# Refining a minibinder against an HPr-family phosphocarrier

The target is an HPr-family phosphocarrier from Desulfobulbus: MKTCACDLVVGNRRGVHSRVATRLAGIAAEFGVVLSISRADETVDCSSILDVLALALVEGTNLTLRADGDRAEGALQAALVLLTSQDDS

The starting minibinder has 94 residues: GGLLEDSADARFERLAANNPEFAEELLRLIKEDIGKIPDLVRRRKGAKLPALIEEIEDFRADVVMLAKAASPSLQAEFEQAADSLKEIIDRAKQ

Structure prediction before any mutation:
């Protein structure tokens, strides 16, 4: 079993809103990993869209992203891109 | 950049359409969260309730998109999830 983690800053102008949270849950499902977000002393499992939304992560928030599973590196990279990207039309 | 495609959204839709195991797991996660929403709505106070309702509406919109993208065998289940969210939204607005 592999564990990977990185620190990042939320880049989306709308923060981690419903669409982003849904995509995070999708990444966890696609890669078959446990994907976690930590901010300060809070840690949530990204498989729960509602728990991620409850963090109210706004643009500029510092957080730690962790992935646990055989495909942890791929999941972490996909989630990093998602969380640091702008949601432009 | 220079590309007009939304690779995150396109990837998500393509996975839902072409990967039944992905769609099934996502449906399970969605249904689990839907079960939690009525209690969350009940506890949300004052001006914060409209903001929560907007997020639930956005969540429902994604479930509707998944219903359209998913294989026929899963379409009905995603539609039922979207209907459950609509009931929750309608009750919360009363």
């Amino acid at each position: 079993m592999k564990t990977c983690a990185c620190d990042l800053v939320v880049g989306n102008r709308r923060g981690v809103h419903s669409r982003v949270a849904t995509r995070l849950a999708g990444i966890a499902a696609e890669f078959g990993v446990v994907l976690s977000i930590s901010r300060a002393d809070e840690t949530v499992d990204c498989s729960s869209i509602l728990d991620v939304l409850a963090l109210a992560l706004v643009e500029g928030t510092n957080l730690t992203l962790r992935a646990d599973g055989d495909r942890a590196e791929g999941a972490l990279q996909a989630a990093l891109v998602l969380l640091t990207s702008q949601d432009d039309s | 950049g220079g590309l007009l495609e939304d690779s995150a959204d396109a990837r998500f839709e393509r996975l839902a359409a072409n990967n039944p195991e992905f769609a099934e797991e996502l449906l399970r996660l969605i249904k689990e969260d839907i079960g939690k929403i009525p209690d969350l709505v009940r506890r949300r106070k004052g001006a914060k309730l409209p903001a929560l309702i907007e997020e639930i509406e956005d969540f429902r919109a994604d479930v509707v998109m998944l219903a359209k993208a998913a294989s026929p065998s899963l379409q009905a289940e995603f539609e039922q999830a979207a209907d459950s969210l609509k009931e929750i939204i309608d009750r919360a607005k009363q």

The site combines a basic patch (target R14, R19 and R23), a helical face running from T22 past the small G26 and A29 to acidic E30, and a stretch where S47 and S48 lead into hydrophobic I49 and L50. Three binder helices cover it. All structures and binding effects described here are computed, with none measured. Each design is made from, and compared with, the best so far, called the incumbent.

## 1. D9->E

Binder D9, on helix 1, forms salt bridges with target R19 and R23. Lengthening it to glutamate ranks far worse, and no reliable complex emerges. Since the charge is conserved, reach or geometry probably matters here.

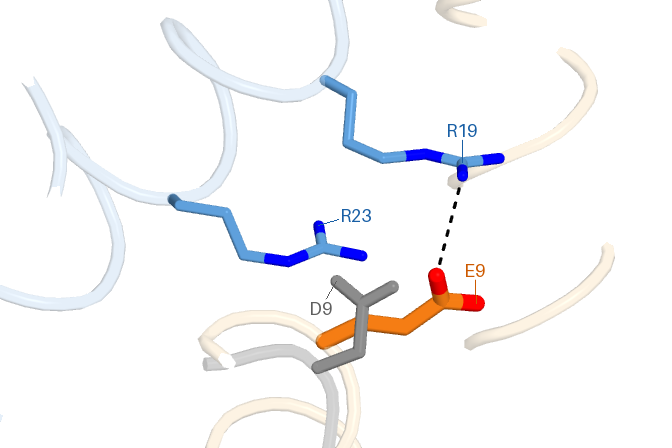
D9->E beside target R19 and R23, with the old side chain gray, the new one orange and target residues blue. Throughout, dashed lines are the polar contacts of just the one model drawn; the description keeps to bonds found in a majority of the models.

## 2. D62->A

From helix 3, binder D62 also pairs with target R23. Alanine is predicted to weaken binding greatly and leaves the binder's placement uncertain. A methyl group cannot replace the salt bridge, which may anchor this helix.

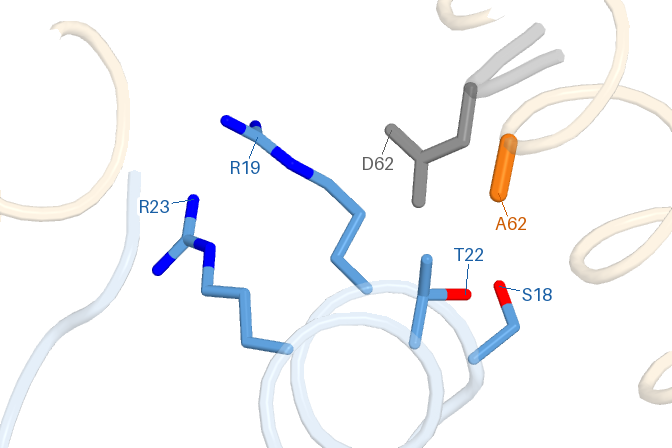
D62->A with target S18, R19, T22 and R23.

## 3. L26->Y

Binder L26, on helix 2, only grazes target G26. With tyrosine, computed binding drops sharply and no dependable pose remains. The space against the target helix may be too shallow for a ring.

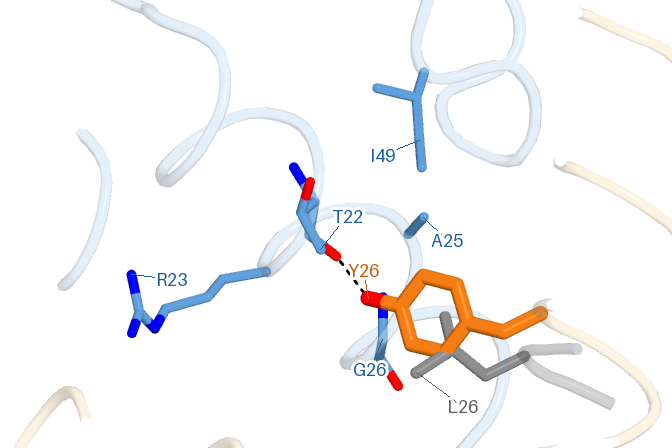
L26->Y near target T22, A25 and G26.

## 4. F22->Y

The ring of binder F22, on helix 2, lies against target G26, A29 and E30. Adding a hydroxyl ranks far worse. The model cannot place this variant with confidence, but burying a polar group without a partner is a plausible cost.

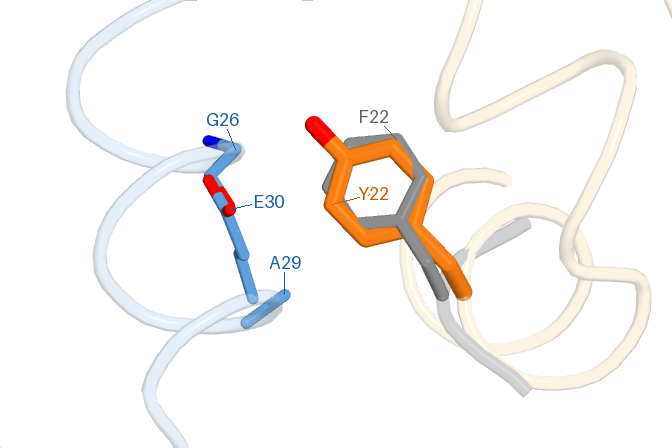
F22->Y facing target G26, A29 and E30.

## 5. L15->Y

On helix 1, binder L15 rests against target E30. Tyrosine is expected to hurt badly, and the binding mode becomes unclear. Its larger ring may crowd this part of the interface.

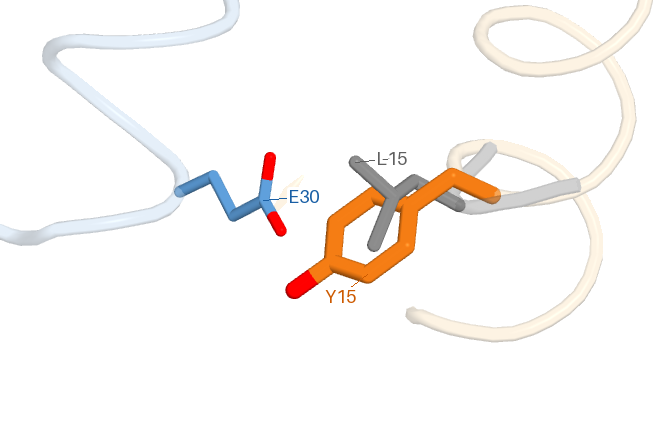
L15->Y next to target E30.

## 6. F59->H

Binder F59, on helix 3, contacts target I49 and hydrogen-bonds through its backbone to S18. Histidine ranks worse. Both contacts survive, and binder K36 gains a salt bridge to target D51, but the binder's D9 and R11 lose theirs to R23 and E30, respectively. A smaller, more polar ring may seat the binder differently.

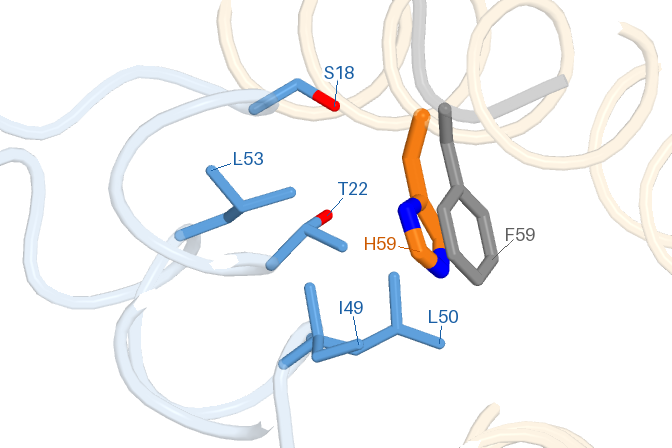
F59->H among target S18, I49, L50 and L53.

## 7. D6->L + I30->E + F59->L

Binder D6, in a loop, has no lasting target contact, I30 on helix 2 brushes target I49, and F59 meets I49 and S18. The combination ranks far worse, without a credible pose. A charge near hydrophobic I49 could be costly, though no substitution is isolated.

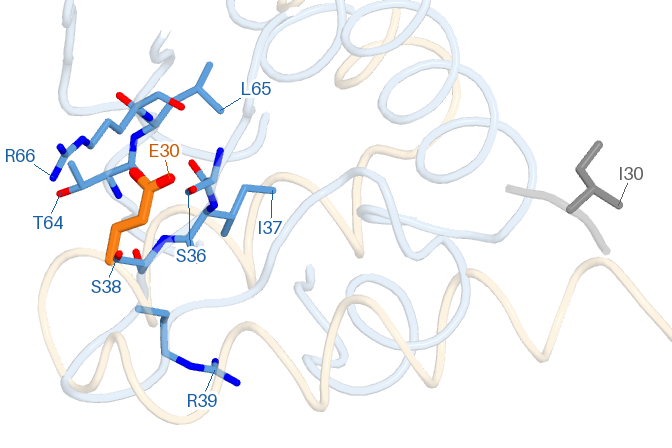
I30->E, overlaid on the incumbent's pose, with target S36 to R39 and T64 to R66.

## 8. R11->N

Binder R11, on helix 1, forms a salt bridge with target E30. Asparagine sends computed binding far down, leaving no trustworthy arrangement. Short and neutral, it presumably cannot stand in for arginine in this ion pair.

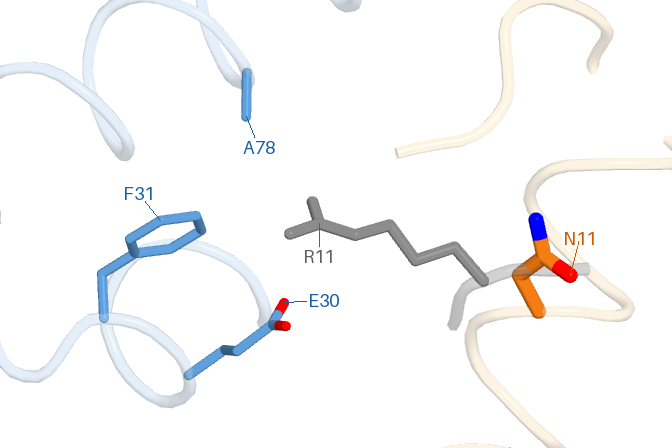
R11->N with target E30, F31 and A78.

## 9. F12->W + L29->S + D33->M

Binder F12, on helix 1, covers target T22 and R23. On helix 2, L29 touches target S47, while D33 hydrogen-bonds to S48 and the backbone of I49 and L50. Together the substitutions are predicted to weaken binding severely, and the pose is unresolved. Methionine cannot reproduce those bonds, but either size change could also contribute.

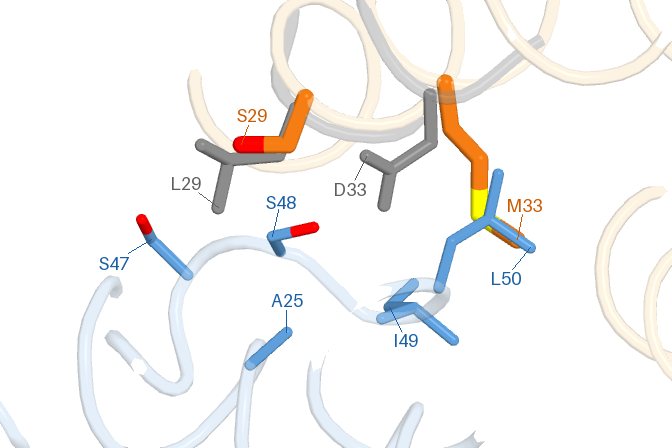
D33->M + L29->S, overlaid on the incumbent's pose, with target A25 and S47 to L50.

## 10. D58->E

Binder D58, on helix 3, makes a salt bridge with target R14. Glutamate ranks far better, and this design becomes the incumbent. E58 keeps the bridge, adds a hydrogen bond to target H17 and leans on S18, while binder E55 gains contact with target L53. The extra methylene apparently lets the acid reach new partners without giving up the old.

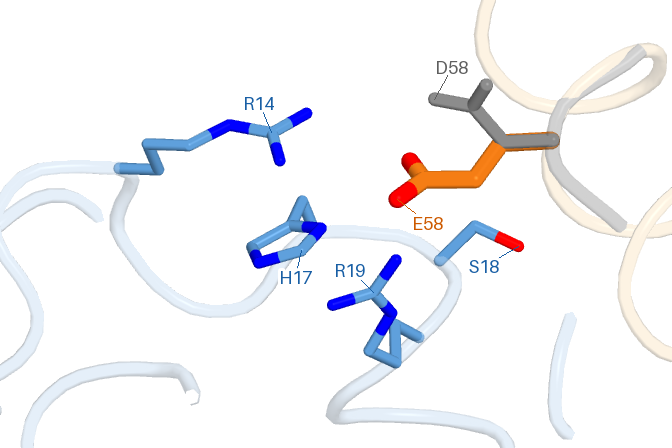
D58->E beside target R14, H17, S18 and R19.

## 11. L4->S + E5->P + L29->I

Binder loop residues L4 and E5 make no persistent target contact, and L29 touches target S47. Computed binding goes up, so all three substitutions carry forward. I29 now reaches target I49 as well, and binder E58 packs against target H17. The branched isoleucine may fit more closely, though the loop changes, still out of steady contact, could help indirectly.

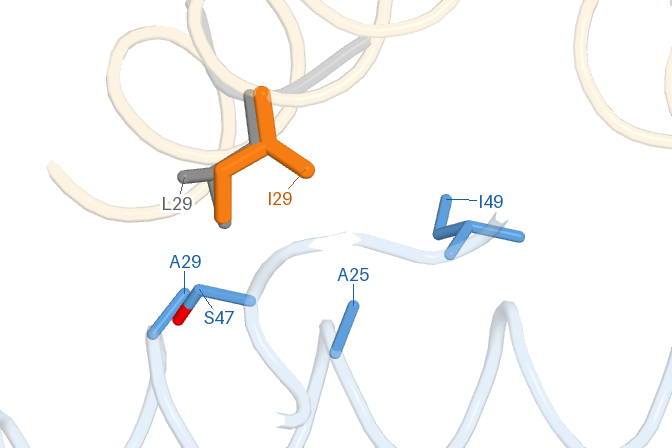
L29->I with target A25, A29, S47 and I49.

## 12. L26->F

Binder L26 has only a glancing contact with target G26. Phenylalanine ranks far worse. It packs against target T22, A25 and G26, but the binder's I29 loses I49 and its E58 loses packing with H17 and R19. As with tyrosine, bulk here seems to disturb the wider fit.

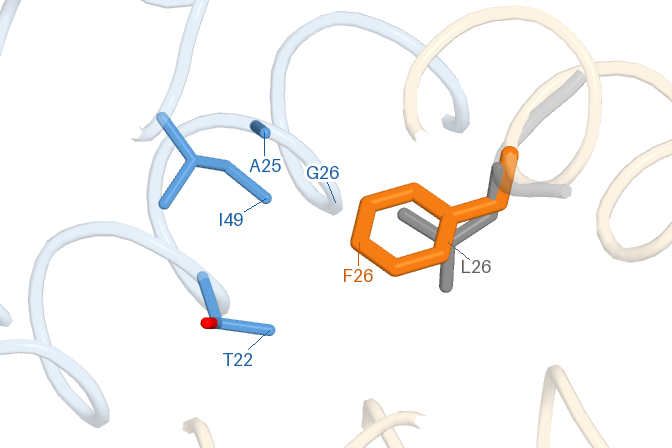
L26->F facing target T22, A25, G26 and I49.

## 13. K36->E

Binder K36, on helix 2, lies along target L50. Reversing its charge is expected to hurt greatly. E36 scarcely reaches L50, and binder E55 loses its packing against target S18. Lysine's longer hydrocarbon stem probably covers the leucine better, and nearby target D51 may repel an acid.

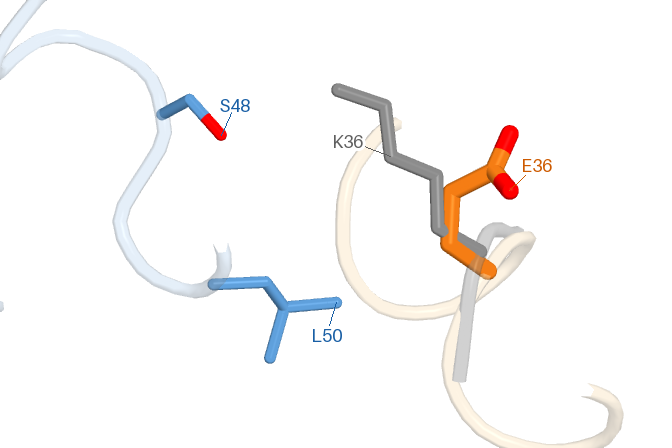
K36->E near target S48 and L50.

## 14. F12->A + F22->H + E55->Q

Binder F12 and F22 cover the target helix from T22 to E30. E55, on helix 3, touches target H17 and L53 and hydrogen-bonds with S18. This design ranks far worse and yields no convincing complex. Lost hydrophobic packing is a likely cause, but cannot be separated from neutralizing E55.

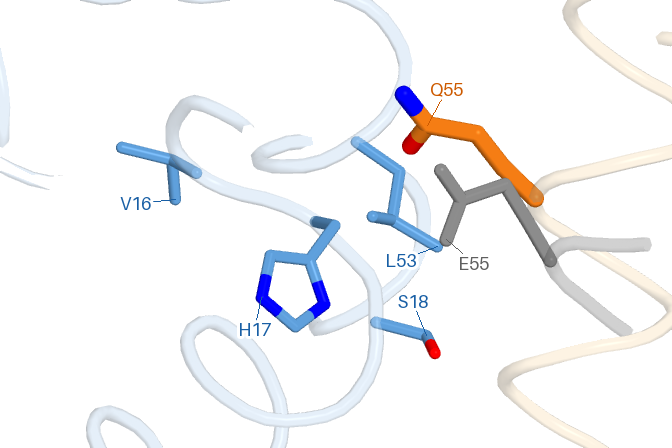
E55->Q among target V16, H17, S18 and L53.

## 15. D9->Q + F12->D + I29->H

Binder D9 pairs with target R19 and R23, F12 covers T22 and R23, and I29 meets S47 and I49. Computed binding falls steeply. Q9 loses its salt bridges and H29 keeps only S47. Binder D12 and D6 form new bridges to target R23 and R19, respectively, which apparently cannot repay the combined losses.

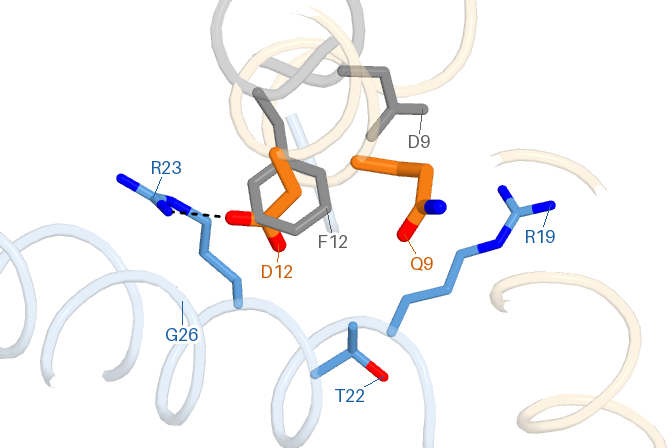
F12->D + D9->Q with target R19, T22, R23 and G26.

## 16. R11->S + F12->Y + I37->E

Binder R11 pairs with target E30, F12 contacts T22 and R23, and I37, on helix 2, touches L50. The trio ranks worse, and the pose shifts. S11 and E37 disengage, while Y12 lies against target R19 and T22. New contacts, including a hydrogen bond from binder R43 to target S48, may cushion the loss.

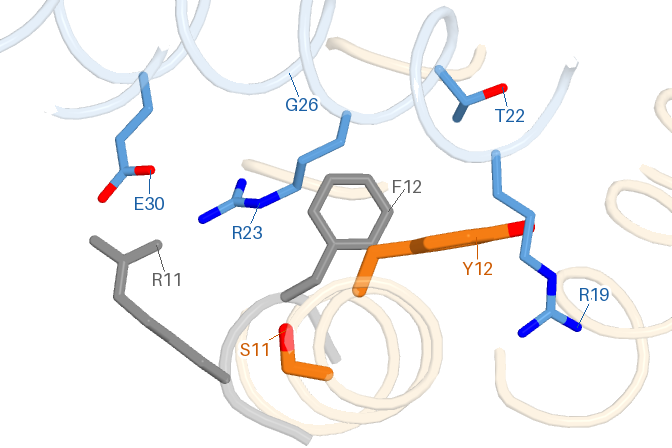
F12->Y + R11->S near target R19, T22, R23 and E30.

## 17. F12->L + K36->R + E55->R

Binder F12 sits on target T22 and R23, K36 on L50, and E55 on H17, S18 and L53. Replacing all three is predicted to weaken binding markedly, with no well-defined pose. Arginine at 55 may suit the target's basic patch poorly, although the other substitutions could share the blame.

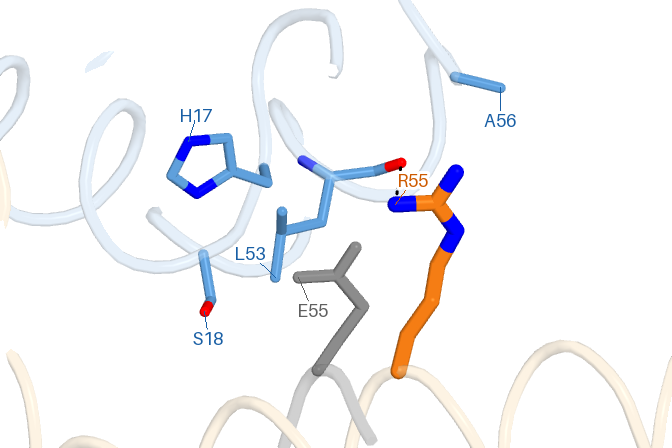
E55->R beside target H17, S18, L53 and A56.

## 18. D33->N

Binder D33 nestles against target S48 to L50, hydrogen-bonding to S48 and the I49 backbone. Asparagine ranks better and joins the incumbent. N33 bonds to the backbone of target S47, I49 and L50, although binder I29 loses its I49 contact. An amide both donates and accepts hydrogen bonds, which probably suits this exposed backbone.

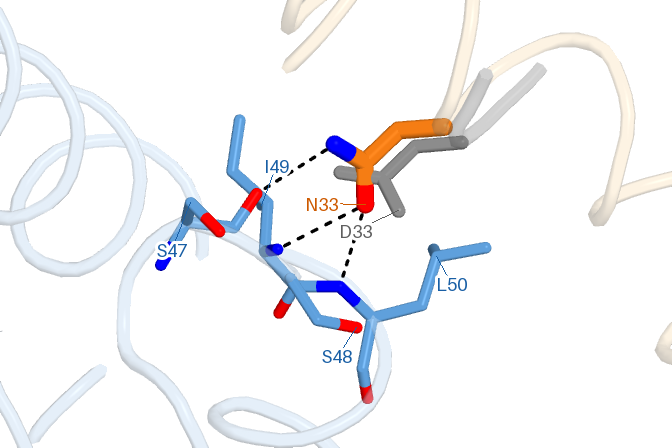
D33->N against target S47, S48, I49 and L50.

## 19. L40->K

Binder L40, on helix 2, contacts target L50. With lysine, computed binding is essentially unchanged, so the incumbent keeps leucine. K40 retains the contact and adds a salt bridge to target D51, whose benefit may be offset by the cost of desolvating the charges.

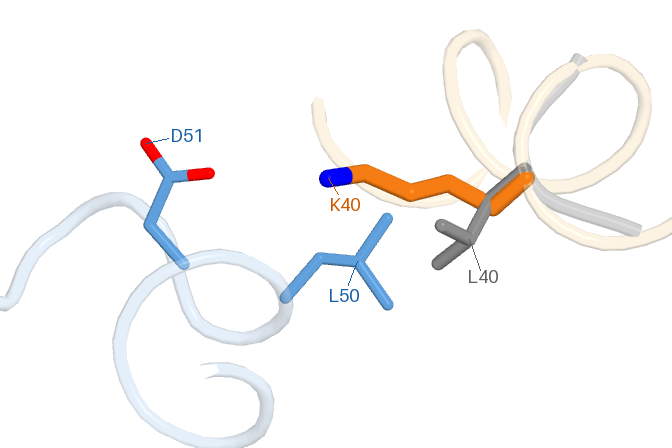
L40->K with target L50 and D51.

## What this target wants from a binder

The best design overall is design 18, carrying L4->S + E5->P + L29->I + D33->N + D58->E. It ranks far better than the start, and its interface is predicted with confidence.

Its sequence is: GGLSPDSADARFERLAANNPEFAEELLRIIKENIGKIPDLVRRRKGAKLPALIEEIEEFRADVVMLAKAASPSLQAEFEQAADSLKEIIDRAKQ

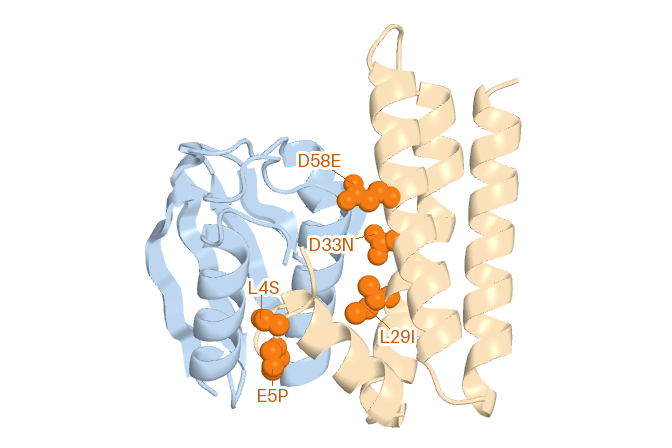
The final complex, with the target pale blue, the binder pale orange and side chains that differ from the start as orange spheres.

The predictions favor complementary charges of the right length: aspartates at binder 9 and 62 for target R23, arginine at 11 for E30, and glutamate at 58 for R14 and H17, despite nearby target D88. The same aspartate-to-glutamate step is expected to help greatly at 58 and hurt greatly at 9.

Along target S47 to L50, they favor asparagine at binder 33 for backbone hydrogen bonds, surrounded by hydrocarbon from I29, I37, L40 and F59. Lysine serves about equally at 40 and far outranks glutamate at 36. Against the target helix, they favor phenylalanine at binder 22 and leucines at 15 and 26. Binder F12 and E55 also carry the interface, though they, like positions 29 and 37, are varied only in combinations.

The substitutions to avoid, by these predictions, are aromatic rings at binder 26, tyrosine at 15 or 22, histidine at 59, and those that remove the salt bridges at 11 or 62. A new contact need not improve the ranking, especially when it costs existing ones.